Mutating a minibinder against a DUF5071 domain-containing protein

The target was a DUF5071 domain-containing protein from Bacillaceae.

Target sequence: MIPKNKFDTNAIVQLQQASKEEVVPILPELLTWIQDINWPIATEIVNLLRTYYKETVPYIKNILISDDSIWKYWCLLELIQPMEKNYQLLFYKEVQQLAYHPSESDKIEEIDIIAREILTNRGGSL

Starting minibinder, the initial template: MSDRELVRLAPSSPPEGFDGLTIVRYRGRLSDGERIPLTVVMDGDEVVERTVRLVSDPDPSPELAAELLAAVDAYIAERDR

The predicted pose of the binder on its target:
Amino acid sequence: MIPKNKFDTNAIVQLQQASKEEVVPILPELLTWIQDINWPIATEIVNLLRTYYKETVPYIKNILISDDSIWKYWCLLELIQPMEKNYQLLFYKEVQQLAYHPSESDKIEEIDIIAREILTNRGGSL
Amino acid sequence: MSDRELVRLAPSSPPEGFDGLTIVRYRGRLSDGERIPLTVVMDGDEVVERTVRLVSDPDPSPELAAELLAAVDAYIAERDR
Repeated sequence: MIPKNKFDTNAIVQLQQASKEEVVPILPELLTWIQDINWPIATEIVNLLRTYYKETVPYIKNILISDDSIWKYWCLLELIQPMEKNYQLLFYKEVQQLAYHPSESDKIEEIDIIAREILTNRGGSL
Repeated sequence: MSDRELVRLAPSSPPEGFDGLTIVRYRGRLSDGERIPLTVVMDGDEVVERTVRLVSDPDPSPELAAELLAAVDAYIAERDR
């Protein structure tokens, strides 16, 4: 079962009006929604997640070591790649593993290519 | 942009229905490595909206968006040949 209208106009409005104290506890749930970015509200969820970069770090690390390559794809491209360099460095170990020791599924979904791009675009430590 | 070609177009998930329409999202990649998320909204068999962007540029100019969509069209035409 895939929720199609669960986080439609009402959910987005509520999240946009919610305080940080209300949003931070549900960040793990919000991150599950980008496993399948094909939902109408998924772009709005990505925009919201980008305003909580600091708080998402531990949850994103867990995604990068998971078996869900499409989830990794969207986390790398939509969340990690736009981060400032000091925040991207927090993922160095996970990104290096994806770049040089990808699973078969990661290779099919080009996760290793994306990871290497992140490492080279730093011009140094990454 | 005219010298960059779309080299991959992969669905992100199965098509989904919403309010009588079908929404499909794709993960595109250009020959220079740029990634382009594409959203297609269909009414039956008819495409009623396409929204395209770069991962690095979520609000492309109308001119750039048209060029990206043309690259998608060229890719589909070549794939379907």

Every structure and every effect on binding described here was computed, and none was measured.

R27M was predicted to diminish binding. Arg27, in the binder's third strand, had rested against the target's Tyr73 and Trp74 and formed a salt bridge with its Glu109. Methionine kept a long side chain but lacked the charge, and the complex could not be modelled reliably.

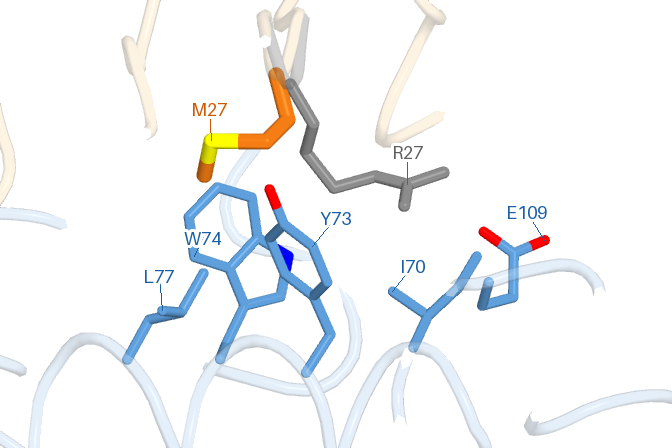
R27M overlaid on the template's pose near target Tyr73, Trp74 and Glu109, with the old side chain gray, the new one orange and target residues blue. Each close-up shows one of several predicted models, with close polar atoms joined by dashes; some don't hold up in repeat predictions, and the text doesn't count them.

R27I was also inferior by the score, and its placement was uncertain. Neither isoleucine nor methionine can pair with the target's Glu109, which suggested that hydrophobic contact alone was insufficient here. The starting design remained the template.

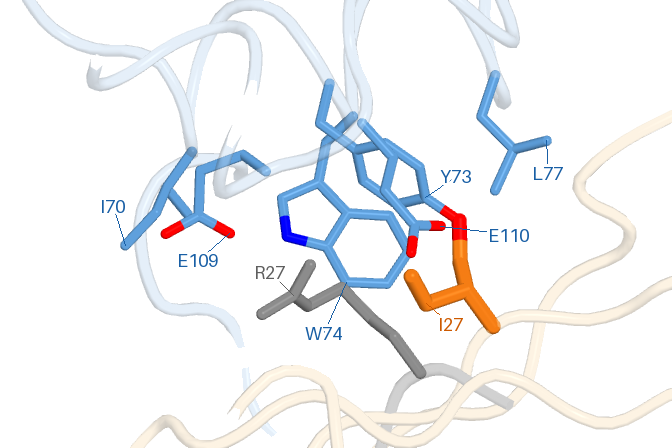
R27I beside target Tyr73, Trp74 and Glu109.

With R53K, the modelled interface deteriorated. Arg53, in a binder loop, had formed a salt bridge with the target's Glu78. Lysine preserved the charge, so arginine's reach or broad hydrogen-bonding tip may have mattered, although no dependable binding geometry emerged to confirm this.

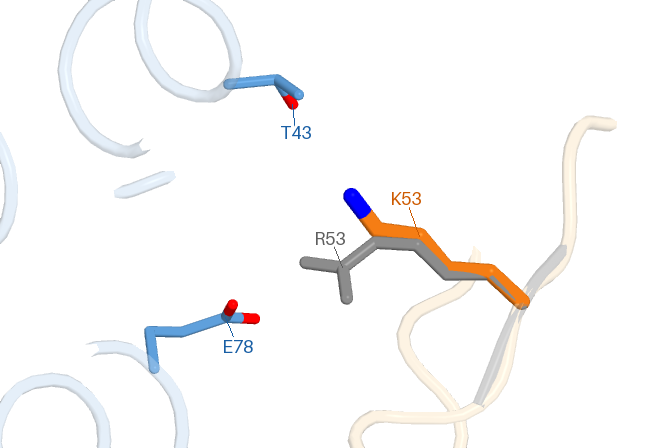
R53K overlaid on the template's pose near target Thr43 and Glu78.

R35I was predicted to be harmful. Arg35, in the binder's fourth strand, had lain against the target's Leu77 while pairing with its Glu117. The variant could not be positioned with confidence, plausibly because isoleucine offered only the hydrophobic half of that interaction.

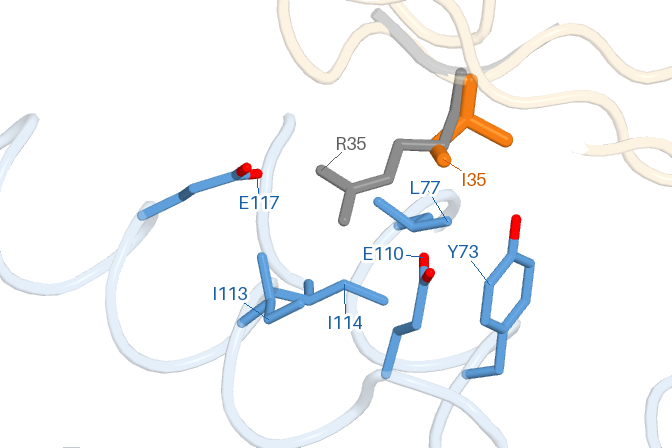
R35I overlaid on the template's pose near target Leu77 and Glu117.

R25L scored as inferior to the template. The binder's third-strand Arg25 had lain along target residues Ile37, Asn38 and Trp39, hydrogen bonding to the backbone of Ile37 and Trp39 and, through its own backbone, to Asn38. Leucine, shorter and wholly nonpolar, may have covered this loop poorly, but its model was too uncertain to tell.

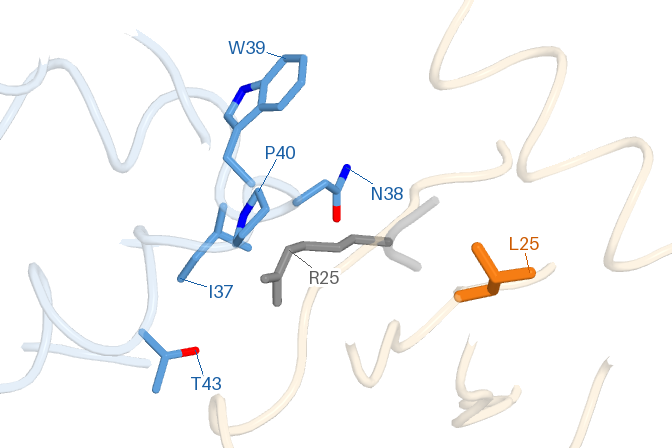
R25L beside target Ile37, Asn38 and Trp39.

V24E was predicted to weaken binding. Val24, in the binder's third strand, had only grazed the target's Asn38, and the variant had no reliable placement. So little contact did not explain the loss, though glutamate generally suits a strand less well than valine.

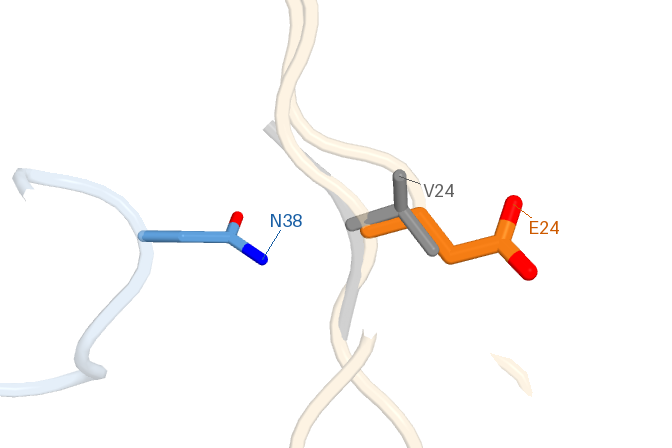
V24E overlaid on the template's pose near target Asn38.

The modelled interface also deteriorated with G28E. Gly28, further along that binder strand, had made only marginal contact with the target's Tyr73. The new model was uncertain and the contacts offered no explanation. The template was still unchanged.

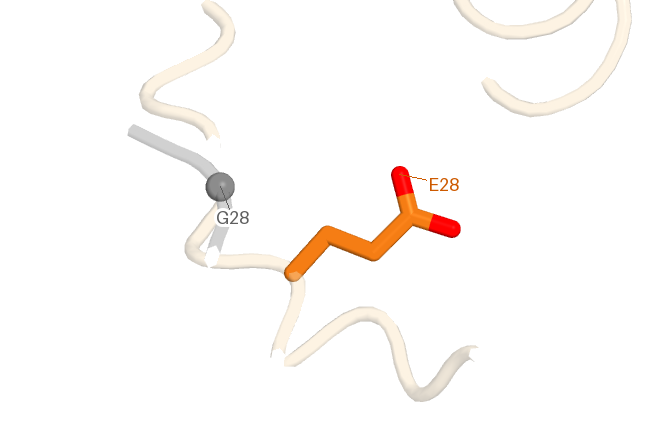
G28E, with no target residue close enough to be drawn.

I23Y was predicted to boost binding. The binder's third-strand Ile23 had touched the target's Pro40 and made a backbone hydrogen bond to its Asn38. Tyrosine instead lay against the target's Phe7 and Trp39, aromatic neighbours that probably suited its ring. Elsewhere, binder Ser12 gained a hydrogen bond to target Asp36, while binder Arg29 stopped packing against target Glu110. This design became the template.

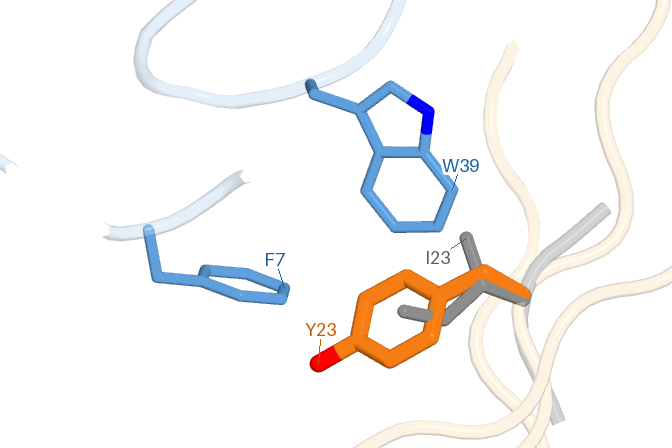
I23Y near target Phe7 and Trp39, with the old binder overlaid on the new pose.

R53Y was far inferior by the score, and no trustworthy arrangement of the complex was found. Tyrosine could not reproduce the salt bridge from this binder loop to the target's Glu78. Together with the lysine result, this pointed to a need for arginine's shape as well as its charge.

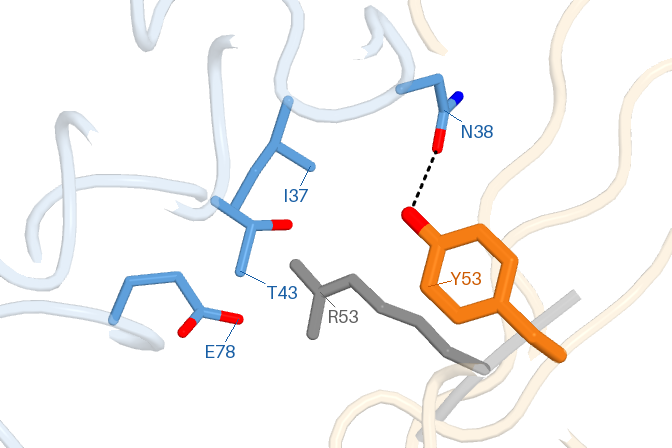
R53Y beside target Thr43 and Glu78.

With R8W, the modelled interface improved. Arg8, in the binder's first strand, had hydrogen bonded to the backbone of the target's Ile108 and formed a salt bridge with its Glu110. Tryptophan spread across the target's Tyr73, Glu109 and Glu110 and hydrogen bonded to Glu110, so a broad ring with a polar NH apparently outweighed the lost charge. The gain came although binder Ser12 and Leu38 lost hydrogen bonds to target Asp36 and Asn38, respectively, and binder Glu16 approached the like-charged Asp36. R8W joined I23Y in the template.

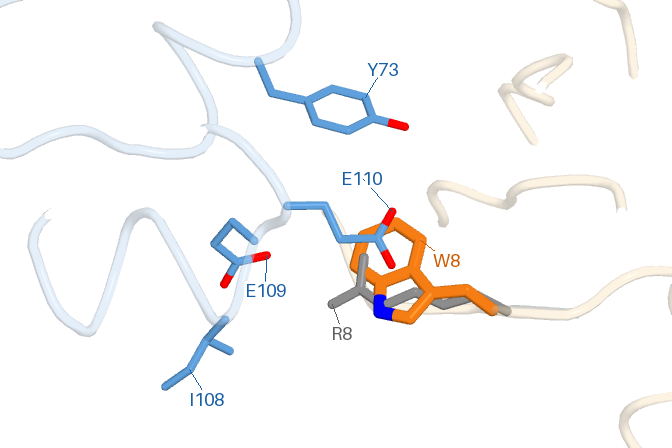
R8W among target Tyr73, Ile108, Glu109 and Glu110.

V55L was predicted to be harmless, leaving the score about level. Either residue in this binder loop rested on the target's Leu77. Binder Ser13 gained a backbone hydrogen bond to target Asp36 and binder Glu16 moved away from that acid, but binder Phe18 and Pro37 lost contact with target Asn5 and Ile37, respectively. These shifts may have cancelled out, and the template kept valine.

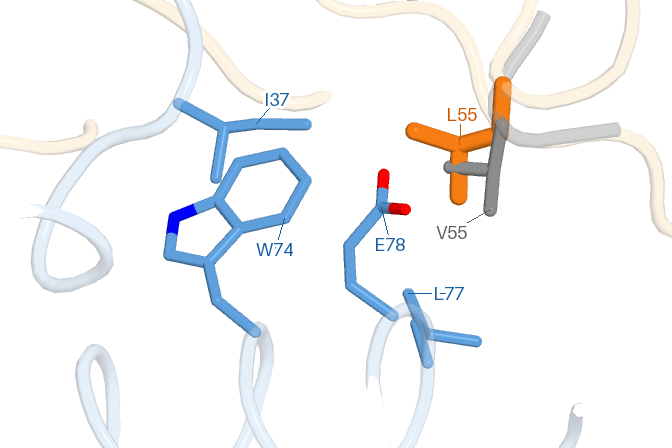
V55L beside target Trp74, Leu77 and Glu78.

Y23M was predicted to diminish binding sharply. Where the binder's Tyr23 had met the target's Phe7 and Trp39, methionine held no lasting contact. Binder Phe18, Arg25 and Pro37 also lost their packing against target Asn5, Trp39 and Ile37, respectively. Tyrosine had now outperformed both isoleucine and methionine, suggesting that its ring helped seat this side of the interface.

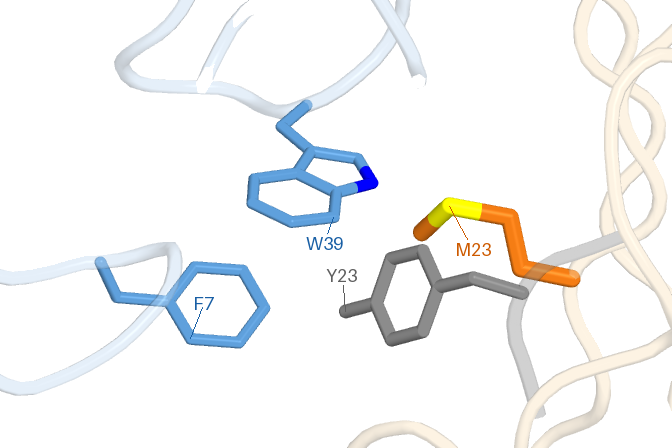
Y23M near target Phe7 and Trp39.

R25Y was far superior by the score. In this template, the binder's Arg25 had touched the target's Asp36 and Trp39, forming a salt bridge with Asp36. Tyrosine lay against the target's Asn38 and Trp39, while binder Ser12 and Ser13 gained hydrogen bonds to Asp36, and Ser13 another to Trp39. Binder Glu16 left the vicinity of Asp36, and binder Phe18 lost contact with target Asn5. The flat ring may have fitted the target loop while freeing Asp36 for the serines. Leucine had brought no such benefit, albeit in an earlier template. R25Y was carried forward with I23Y and R8W.

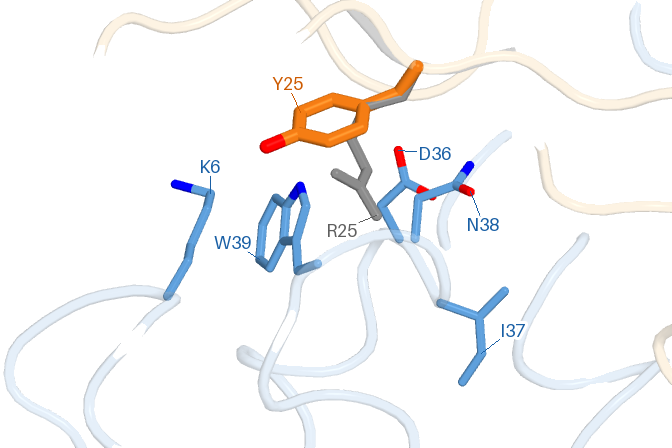
R25Y beside target Asp36, Asn38 and Trp39.

With P37D, the modelled interface deteriorated severely. Pro37, in the binder's fourth strand, had nestled against the target's Ile37 and Trp74. The variant's position was unresolved, but a carboxylate would probably be costly to bury against those nonpolar side chains.

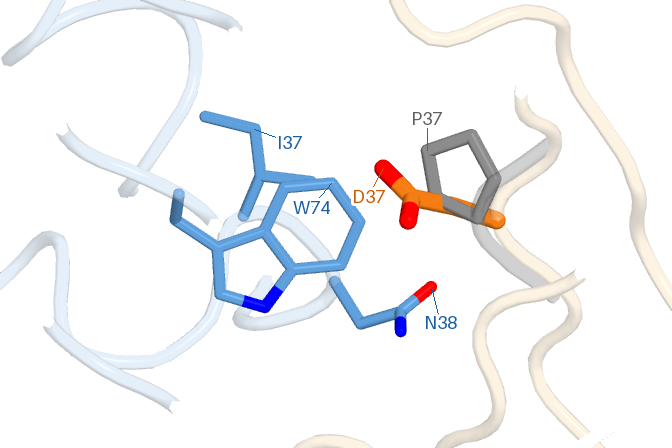
P37D overlaid on the template's pose near target Ile37 and Trp74.

S12D was predicted to be very harmful. Ser12, in a binder loop, had hydrogen bonded to the target's Asp36 and Trp74. Aspartate kept a bond to Trp74, packed against it and reached the target's Asn38, but lost Asp36. Neighbouring binder Ser13 lost its backbone bond to Asp36 and its contacts with target Trp39. Repulsion between the two aspartates was a likely cause.

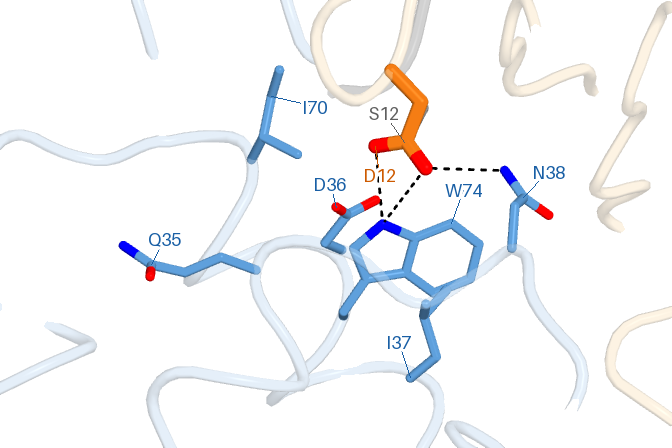
S12D among target Asp36, Asn38 and Trp74.

L38I proved inferior by the score. This fourth-strand binder position kept its backbone hydrogen bond to the target's Asn38, and binder Thr39 gained a bond to that residue's backbone. However, binder Ser13 lost its hold on target Trp39, and binder Arg27 no longer packed against target Glu109. The altered side-chain shape seemed to act indirectly.

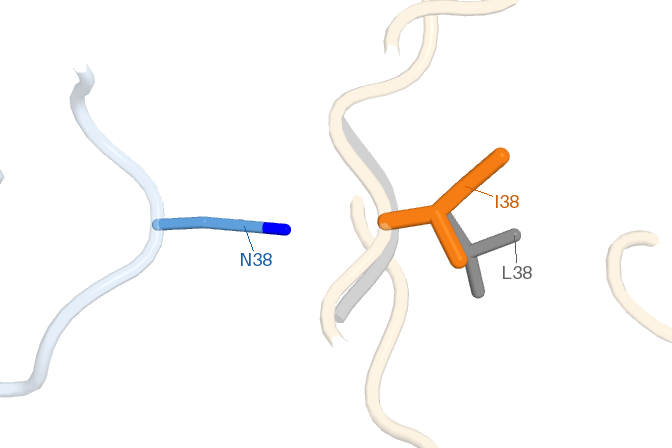
L38I near target Asn38.

L38N was predicted to reduce binding greatly. The binder shifted on the target, and position 38 lost its backbone bond to the target's Asn38. Binder Tyr25 gained contact with target Ile37, but hydrogen bonds disappeared from binder Trp8 to target Glu110 and from binder Ser12 to target Asp36 and Trp74. Both substitutions suggested that leucine's shape and nonpolar bulk helped position the strand, so it stayed in the template.

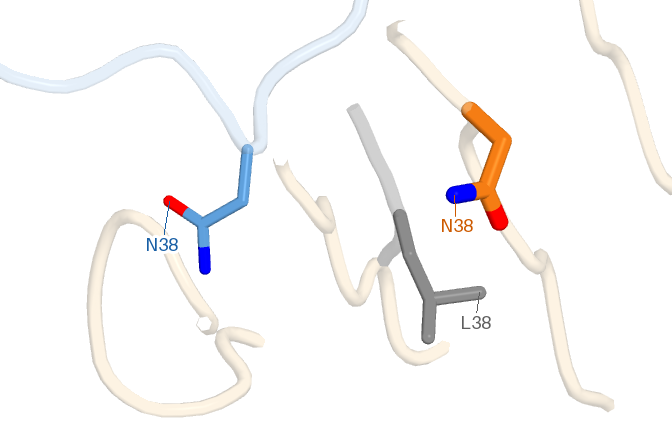
L38N near target Asn38.

The modelled interface deteriorated with R53A. Alanine in this binder loop lost the salt bridge to the target's Glu78 and made no persistent contact in its place. Binder Thr39 gained a hydrogen bond to the backbone of target Asn38, while binder Ser13 let go of target Trp39. As with lysine and tyrosine, arginine's particular pairing with Glu78 appeared hard to replace.

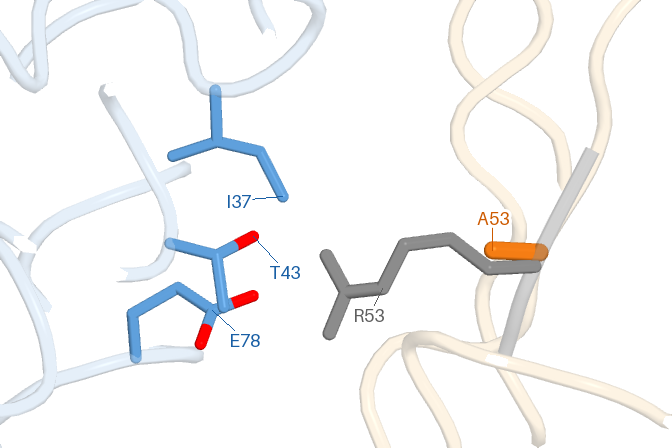
R53A near target Ile37, Thr43 and Glu78.

F18R was predicted to be roughly neutral. Arginine, in the binder's second strand, leaned on the target's Phe7 as phenylalanine had, although binder Tyr23 lost its own contact with Phe7. The position apparently did not require a ring, but the template kept phenylalanine.

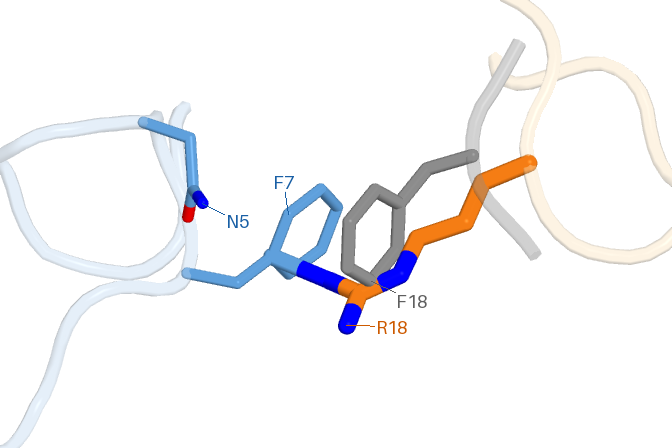
F18R beside target Asn5 and Phe7.

The best design overall combined R8W, I23Y and R25Y. It was far superior to the start by the score, and its interface was modelled with confidence.

Final sequence: MSDRELVWLAPSSPPEGFDGLTYVYYRGRLSDGERIPLTVVMDGDEVVERTVRLVSDPDPSPELAAELLAAVDAYIAERDR

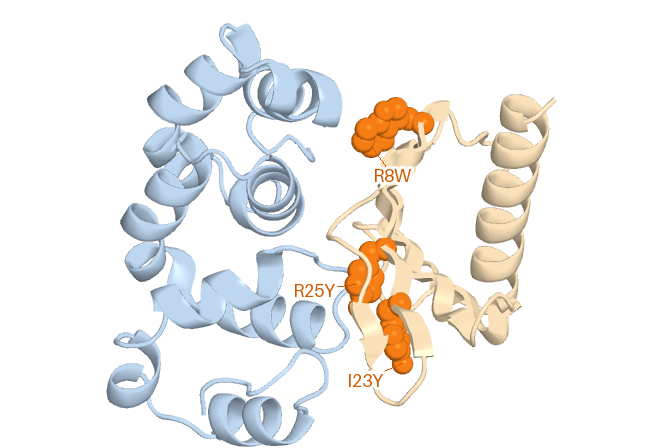
The whole final complex, with the target pale blue, the binder pale orange and the side chains that differ from the start as orange spheres.

For this target, the predictions favored aromatic side chains at three binder positions: tryptophan at 8 against the target's Tyr73, Glu109 and Glu110, tyrosine at 23 by its Phe7, and tyrosine at 25 against its Asn38 and Trp39. They favored arginine at binder positions 27, 35 and 53, paired with the target's Glu109, Glu117 and Glu78, respectively. Around the target's loop from Asp36 to Trp39, the preferred design used Ser12 and Ser13 as small hydrogen-bonding partners, Pro37 for nonpolar contact, and Leu38 with its backbone bonded to target Asn38. Binder positions 18 and 55 each tolerated the substitution tried, without gain.

The predictions argued against acidic residues at binder positions 12, 24, 28 and 37, against leucine at 25 or methionine at 23, and against replacing Leu38 or the arginines at 27, 35 and 53, even with a close relative such as isoleucine at 38 or lysine at 53.